Interviewer: The target is a 3-dehydroquinate dehydratase from Chloroflexota, with this sequence: MMRVLLINGPNLNKLGTRKPEVYGTTTLEQVILKVRNHASARGATLVDFQSNHEGAIIDWLQEMAGGADGIVINPGGLAHYSVALRDALEDTNLPVVEIHISDPATREDFRHRFVTATAAAATVTGKGWRGYLEAVDRLAEIVERSRKQ

The starting minibinder is: MSRRDERDEPFTRAEAEQVLRELGLNDELAKDILRNSLRGLYEFADEIEDPEERRAQRRYLGALRYAAERVLRRRRRR

The two are predicted to dock like this:
Amino acid sequence: MMRVLLINGPNLNKLGTRKPEVYGTTTLEQVILKVRNHASARGATLVDFQSNHEGAIIDWLQEMAGGADGIVINPGGLAHYSVALRDALEDTNLPVVEIHISDPATREDFRHRFVTATAAAATVTGKGWRGYLEAVDRLAEIVERSRKQ
Amino acid sequence: MSRRDERDEPFTRAEAEQVLRELGLNDELAKDILRNSLRGLYEFADEIEDPEERRAQRRYLGALRYAAERVLRRRRRR
């Protein structure tokens, strides 16, 4: 049974009401339920955590990583600047899939790279909340592949 | 530090406002960015091989610094 840590960073607790034209109207609680059901159907259990505090996310990750097989993370704004989170993710030695609900600004206008993405085996962007389902699928494929080898 | 050396790396007011809106910076995060994160972020940007992408990344970092400074300037010191 695969154990997945699902982490949501700053401001994602306001999903569903924050900028609904960008992020949609599905709340984080609703997303977590849908992702948990999807993971369960794939033989995975989900342990989720959300915080607006960088240090709390890092502490939780350090506490929980030893019992987990992989990480799905939407780092929120931390993706843009948190070297500490990037390092913490790398230090788990677990496969990581990073997910963003929206696509960043257009390639022509304000393109930039997420600092946390270097710790991730894959990044899913711009697919709305359903991106979490794809992230779970990609993580499961990575974990299953490594177990066969 | 690297921001000063890239002084003519322009960012627009709209871009800086976008950063402020998207990140939801509070005082604690703004202090951490300014005090602890910028060096690592510029080192990350410097490793980008494509010069156009590297300039775009540095432009973003300038907007981020400005946003963090703006958050802290709104506070009255007591």

Designer: None of these binders has been made or tested; the structures and binding effects are all predictions.

Interviewer: The binder's Gly24, in a loop, grazes the target's Asn11. Does changing Gly24 to Gln gain or lose predicted affinity?

Designer: It loses affinity, and no reliable bound structure emerges. Glycine allows backbone angles that other residues resist, which this loop may need. The starting design remains the incumbent.

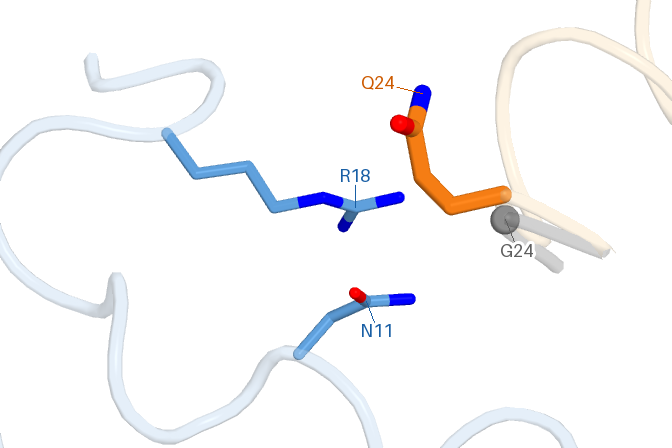
Gly24 to Gln, overlaid on the earlier pose near the target's Asn11 and Arg18, with the old side chain gray, the new one orange and target residues blue. Throughout, dashed lines are the polar contacts of just the one model drawn; the discussion ignores those that don't recur across predictions.

Interviewer: The binder's Tyr60, on helix 3, hydrogen-bonds to the target's His80 and packs against it, Phe110 and His112. I only have budget for better predicted binding. Does Tyr60 to Met qualify?

Designer: It doesn't; predicted binding goes down, and the binder's placement becomes uncertain. A flexible methionine probably cannot replace a flat ring among those aromatic side chains.

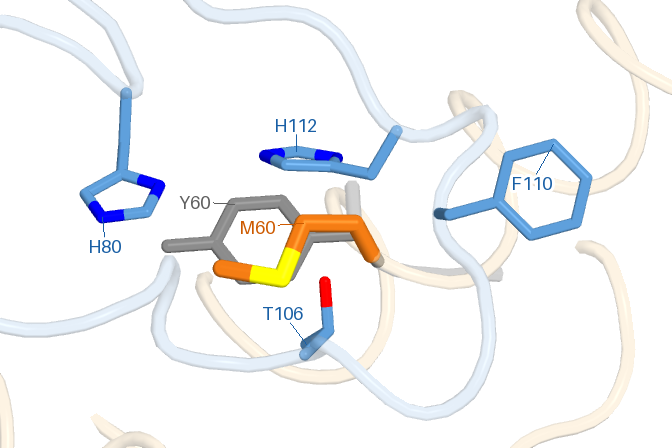
Tyr60 to Met, with the target's His80, Phe110 and His112.

Interviewer: The binder's Gln18, on helix 1, brushes the target's Phe110, and its Leu29, on helix 2, brushes the target's Tyr81. With Gln18 to Arg and Leu29 to Met together, is predicted binding worse?

Designer: No, it is better, and this becomes the incumbent. Arg18 makes no lasting contact, while Met29 packs against the target's Pro10, Gly77 and Tyr81. The binder shifts: its Gly24 backbone hydrogen-bonds to the target's Asn11 and its Glu28 to the target's His53, though helix 1 loses some packing. Methionine's reach may help, but neither change is isolated.

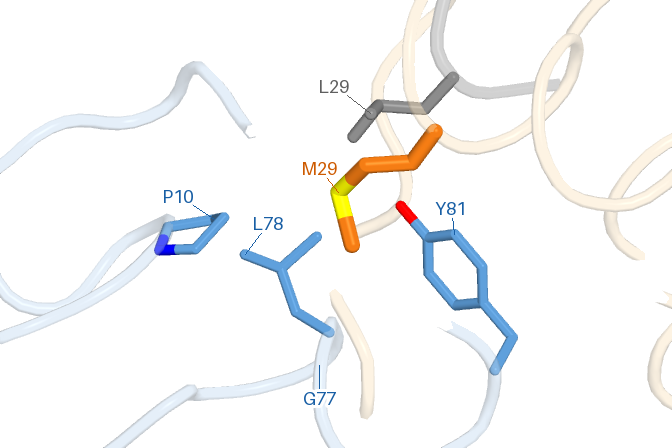
Leu29 to Met, with the target's Pro10, Gly77 and Tyr81.

Interviewer: The binder's Ile48, in a loop, rests against the target's His112. Is Ile48 to Val a predicted upgrade?

Designer: No, a downgrade, with no dependable docking. Valine is one carbon smaller and may fall short of the target.

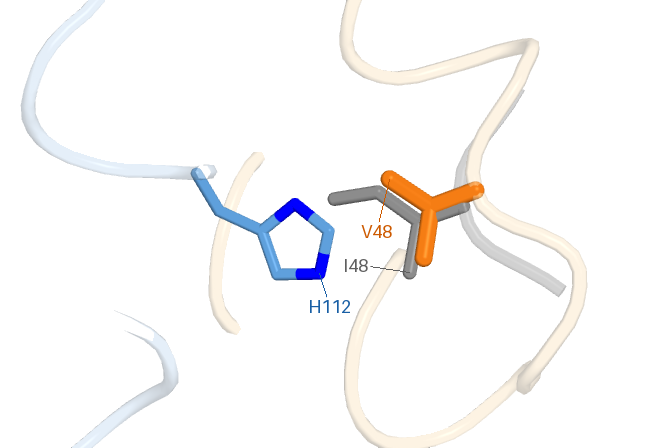
Ile48 to Val, overlaid on the earlier pose beside the target's His112.

Interviewer: On binder helix 3, Ala56 has no consistent contact, while Tyr60 now hydrogen-bonds to the target's His80 and packs against its Arg113. Say whether Ala56 to Arg plus Tyr60 to Met raises predicted binding.

Designer: It doesn't; it lowers it sharply, leaving the complex ill-defined. Met60 already fared poorly alone, so the missing ring is a suspect, but Arg56's share is unknown.

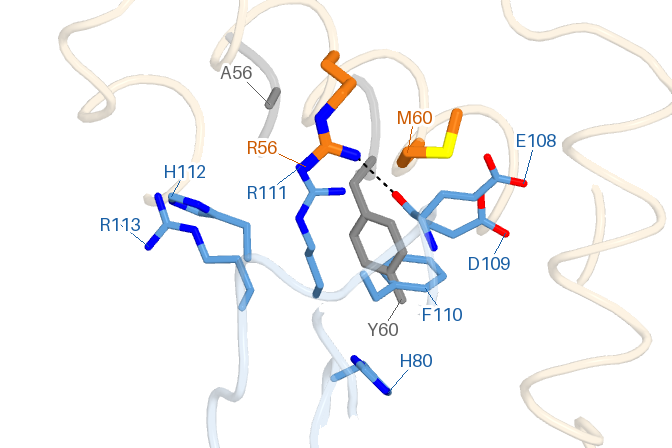
Ala56 to Arg and Tyr60 to Met, with target residues including His80, Phe110 and Arg113.

Interviewer: The binder's Ser37, on helix 2, touches the target's Tyr81 and hydrogen-bonds to its backbone. Tyr60 still meets the target's His80 and Arg113. True or false: Ser37 to Lys with Tyr60 to Gln is expected to cost some binding.

Designer: True, predicted binding is lost, and no clear arrangement emerges. Glutamine can hydrogen-bond but has no ring, while lysine is far longer than serine. Either could be responsible.

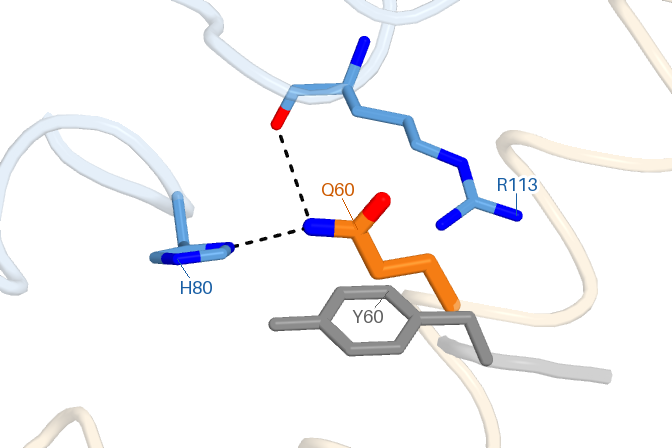
Tyr60 to Gln, with the target's His80 and Arg113.

Interviewer: Take the binder's Tyr60 alone, with that hydrogen bond to the target's His80 and packing against its Arg113. Does Tyr60 to Phe gain or lose modelled affinity?

Designer: It gains affinity and becomes the incumbent. Phe60 packs against the target's His80, Phe110 and His112. The binder shifts again: its Glu15 and Val19 regain the target's Phe110, and its Arg18 forms a salt bridge with the target's Asp109, while a few other contacts lapse. I infer that the ring matters more than the hydroxyl, which can be costly to take out of water.

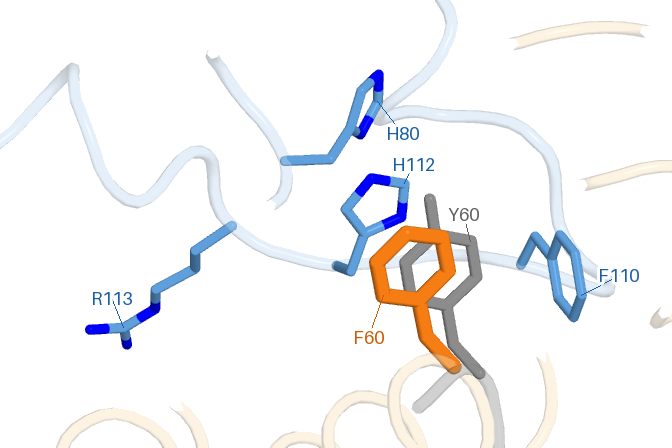
Tyr60 to Phe, with the target's His80, Phe110, His112 and Arg113.

Interviewer: The binder's Gln57, on helix 3, packs against the target's His112 and hydrogen-bonds to its Arg113 backbone. Does Gln57 to Tyr earn a place in my budget?

Designer: It doesn't; predicted binding goes down. Tyr57 lies against the target's Arg113 but loses the hydrogen bond. The binder's Arg18 salt bridge also goes, as does packing by its Glu15 and Phe44. The slim amide probably fits where a ring disturbs the seating.

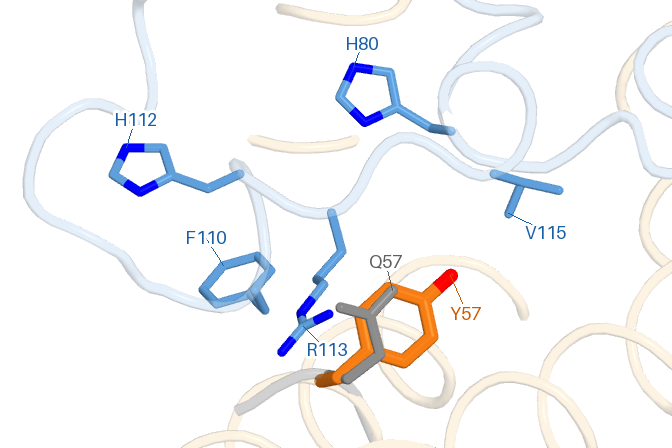
Gln57 to Tyr, with target residues including His112 and Arg113.

Interviewer: The binder's Ser37 now only skims the target's Tyr81. Is Ser37 to Ile predicted to bind worse than the incumbent?

Designer: Yes, much worse, without a trustworthy bound structure. A branched, nonpolar side chain may crowd the nearby target backbone while offering it no hydrogen bond.

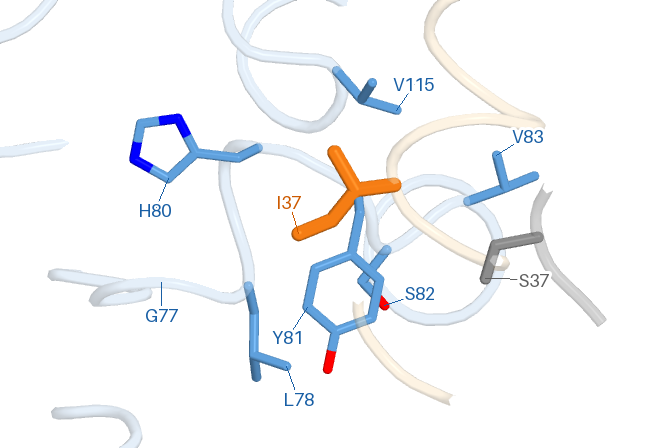
Ser37 to Ile, overlaid on the earlier pose near the target's Tyr81, Ser82 and Val83.

Interviewer: The binder's Leu23, on helix 1, packs against the target's His80, and its backbone hydrogen-bonds to the target's Asn11. Is Leu23 to Thr a computed upgrade?

Designer: No, a large downgrade, and the binder finds no definite position. Threonine is shorter, more polar and less comfortable in a helix, so it probably cannot preserve that packing.

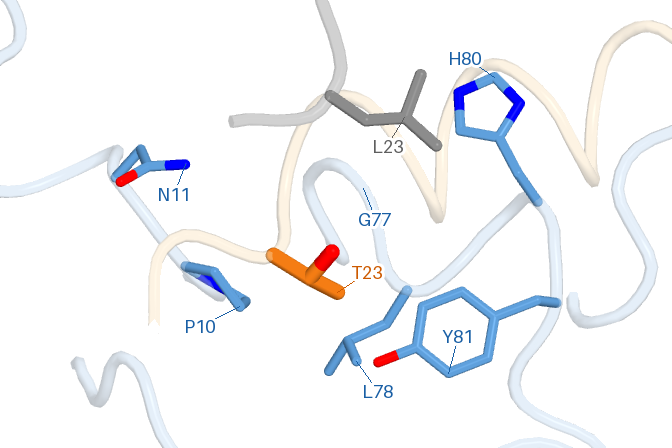
Leu23 to Thr, overlaid on the earlier pose near the target's Asn11, His80 and Tyr81.

Interviewer: The binder's Ser37 skims the target's Tyr81, and its Phe60 sits against the target's His80, Phe110 and His112. Say whether Ser37 to Lys with Phe60 to Tyr raises predicted binding.

Designer: It doesn't; it lowers it. Lys37 forms a salt bridge with the target's Glu54 and packs against its Tyr81. Tyr60 keeps the ring contacts and hydrogen-bonds to the target's His80, but the binder's Glu28 loses its hydrogen bond to the target's His53. Restoring tyrosine undoes an earlier gain, so I cannot pin the loss on lysine.

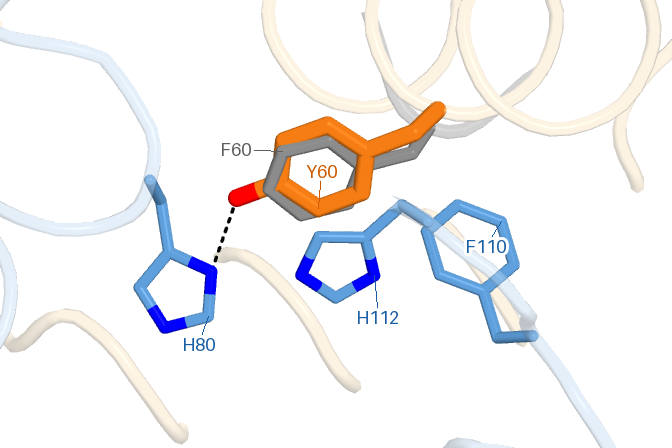
Phe60 to Tyr, with the target's His80, Phe110 and His112.

Interviewer: The binder's Asp32, on helix 2, touches the target's Tyr81 and sits near its Glu54, another negative charge. True or false: Asp32 to Arg would cost predicted binding.

Designer: True, binding is lost in the prediction, even though Arg32 forms a salt bridge with the target's Glu54. It no longer packs against the target's Tyr81. An exposed salt bridge may be worth little, and the site may prefer a small residue.

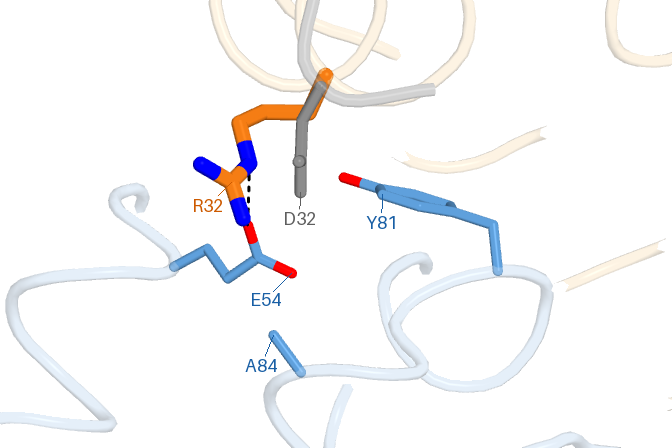
Asp32 to Arg, with the target's Glu54, Tyr81 and Ala84.

Interviewer: The binder's Glu22, on helix 1, forms a salt bridge with the target's Arg107. Does Glu22 to His gain or lose predicted affinity?

Designer: Neither; it is about the same, so the incumbent stays. The bridge disappears, while backbone hydrogen bonds appear from the binder's His22 to the target's Arg18 and from the binder's Arg21 to the target's Lys19. Perhaps these compensate, or the bridge contributes little.

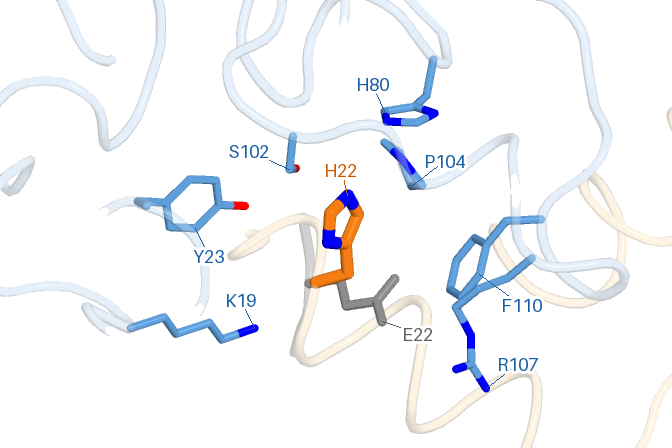
Glu22 to His, with target residues including Lys19 and Arg107.

Interviewer: Back to the binder's Asp32, beside the target's Glu54 and Tyr81. On my budget, does Asp32 to Tyr qualify?

Designer: It doesn't; predicted binding falls steeply. Tyr32 packs against both target residues and removes the charge repulsion, so the contacts don't explain it. As with arginine, size may be the trouble.

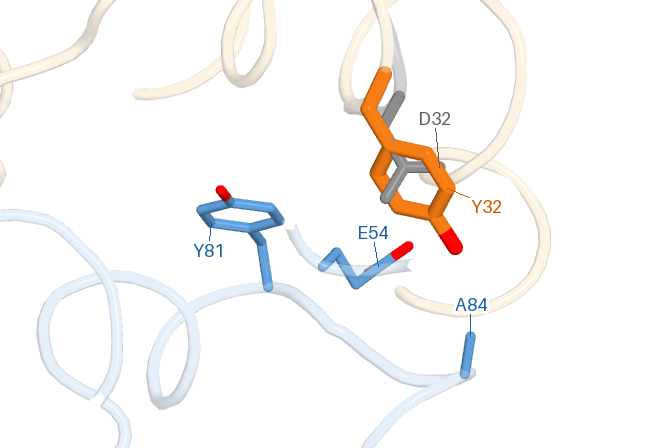
Asp32 to Tyr, with the target's Glu54, Tyr81 and Ala84.

Interviewer: The binder's Met29 nestles against the target's Pro10, Gly77 and Tyr81. Is Met29 to Trp worse in the prediction?

Designer: Yes, far worse, with no convincing complex. Tryptophan's rigid double ring probably overfills a space that methionine can bend into.

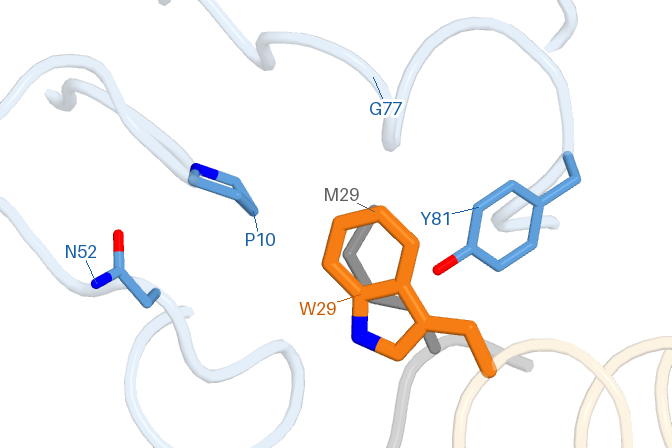
Met29 to Trp, with the target's Pro10, Gly77 and Tyr81.

Interviewer: The binder's Gln57 still touches the target's His112 and hydrogen-bonds to its Arg113 backbone. Is Gln57 to Glu an expected upgrade?

Designer: No, a severe downgrade, and the docking becomes unreliable. Glutamate has nearly the same shape, but it is charged and cannot donate a hydrogen bond. Together with the tyrosine result, that suggests the amide itself matters.

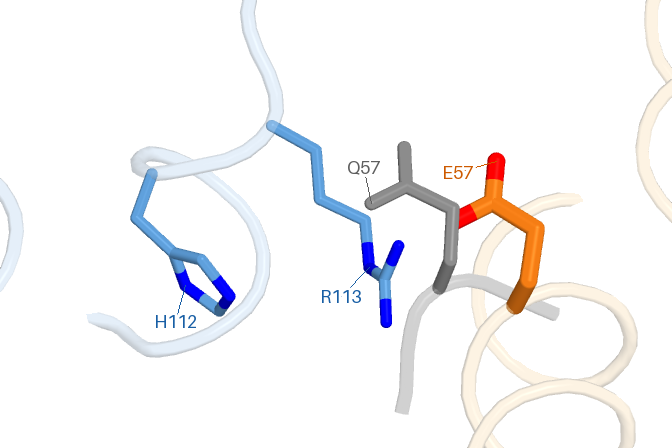
Gln57 to Glu, with the target's His112 and Arg113.

Interviewer: The binder's Ser37 has just that light contact with the target's Tyr81. Say whether Ser37 to Asn raises predicted binding.

Designer: It does, by a wide margin, and this becomes the incumbent. Asn37 hydrogen-bonds to the target's Glu54 and to the backbone of its Val83 and Ala84, and packs against its Ser82. The binder's Asp32 and Leu41 also gain packing against the target's Glu54 and Val83, respectively. A compact amide both donates and accepts hydrogen bonds, plausibly reaching partners that serine misses and that neither isoleucine nor lysine can satisfy together.

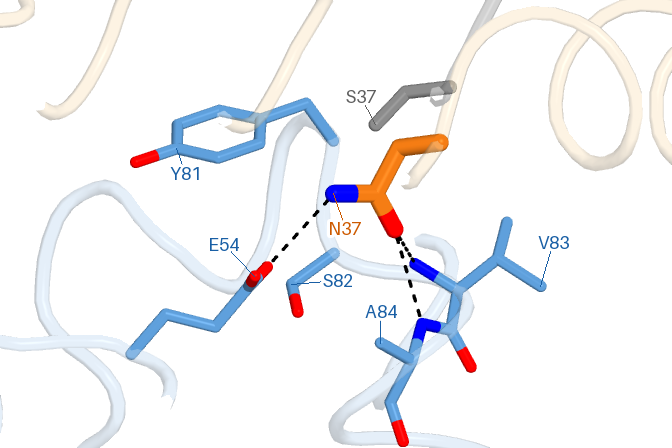
Ser37 to Asn, with the target's Glu54, Ser82, Val83 and Ala84.

Interviewer: Which design is best overall?

Designer: That one, carrying Gln18 to Arg, Leu29 to Met, Ser37 to Asn and Tyr60 to Phe. It is predicted to bind far better than the start, with a confidently modelled interface. Its sequence is: MSRRDERDEPFTRAEAERVLRELGLNDEMAKDILRNNLRGLYEFADEIEDPEERRAQRRFLGALRYAAERVLRRRRRR

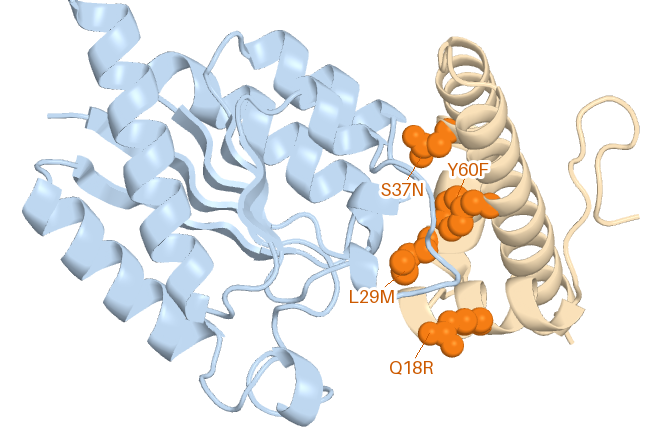
The whole final complex, with the target pale blue, the binder pale orange and side chains that differ from the start as orange spheres.

Interviewer: What does this target want from a binder?

Designer: The predictions favor a plain aromatic ring at binder position 60, against the target's His80, Phe110 and His112. They also favor two amides that engage target backbone: Asn37 at Val83 and Ala84, and Gln57 at Arg113.

Around these they favor fitted nonpolar side chains. The binder's Leu23 covers the target's His80; its Met29, Ile33 and Leu41 meet the target's Tyr81; and its Phe44 and Ile48 meet the target's Arg113. The binder's Arg18 and Glu53 pair with the target's Asp109 and Arg113, and its Glu28 hydrogen-bonds to the target's His53, though none of those three is assessed alone.

On the binder, they disfavor replacing Gly24 with glutamine, shortening Leu23 or Ile48, losing the ring at 60 or the amide at 57, and putting isoleucine at 37 or large side chains at 29 or 32. Even relieving an apparent charge clash can lower predicted binding, so fit seems to count for more here than an extra salt bridge.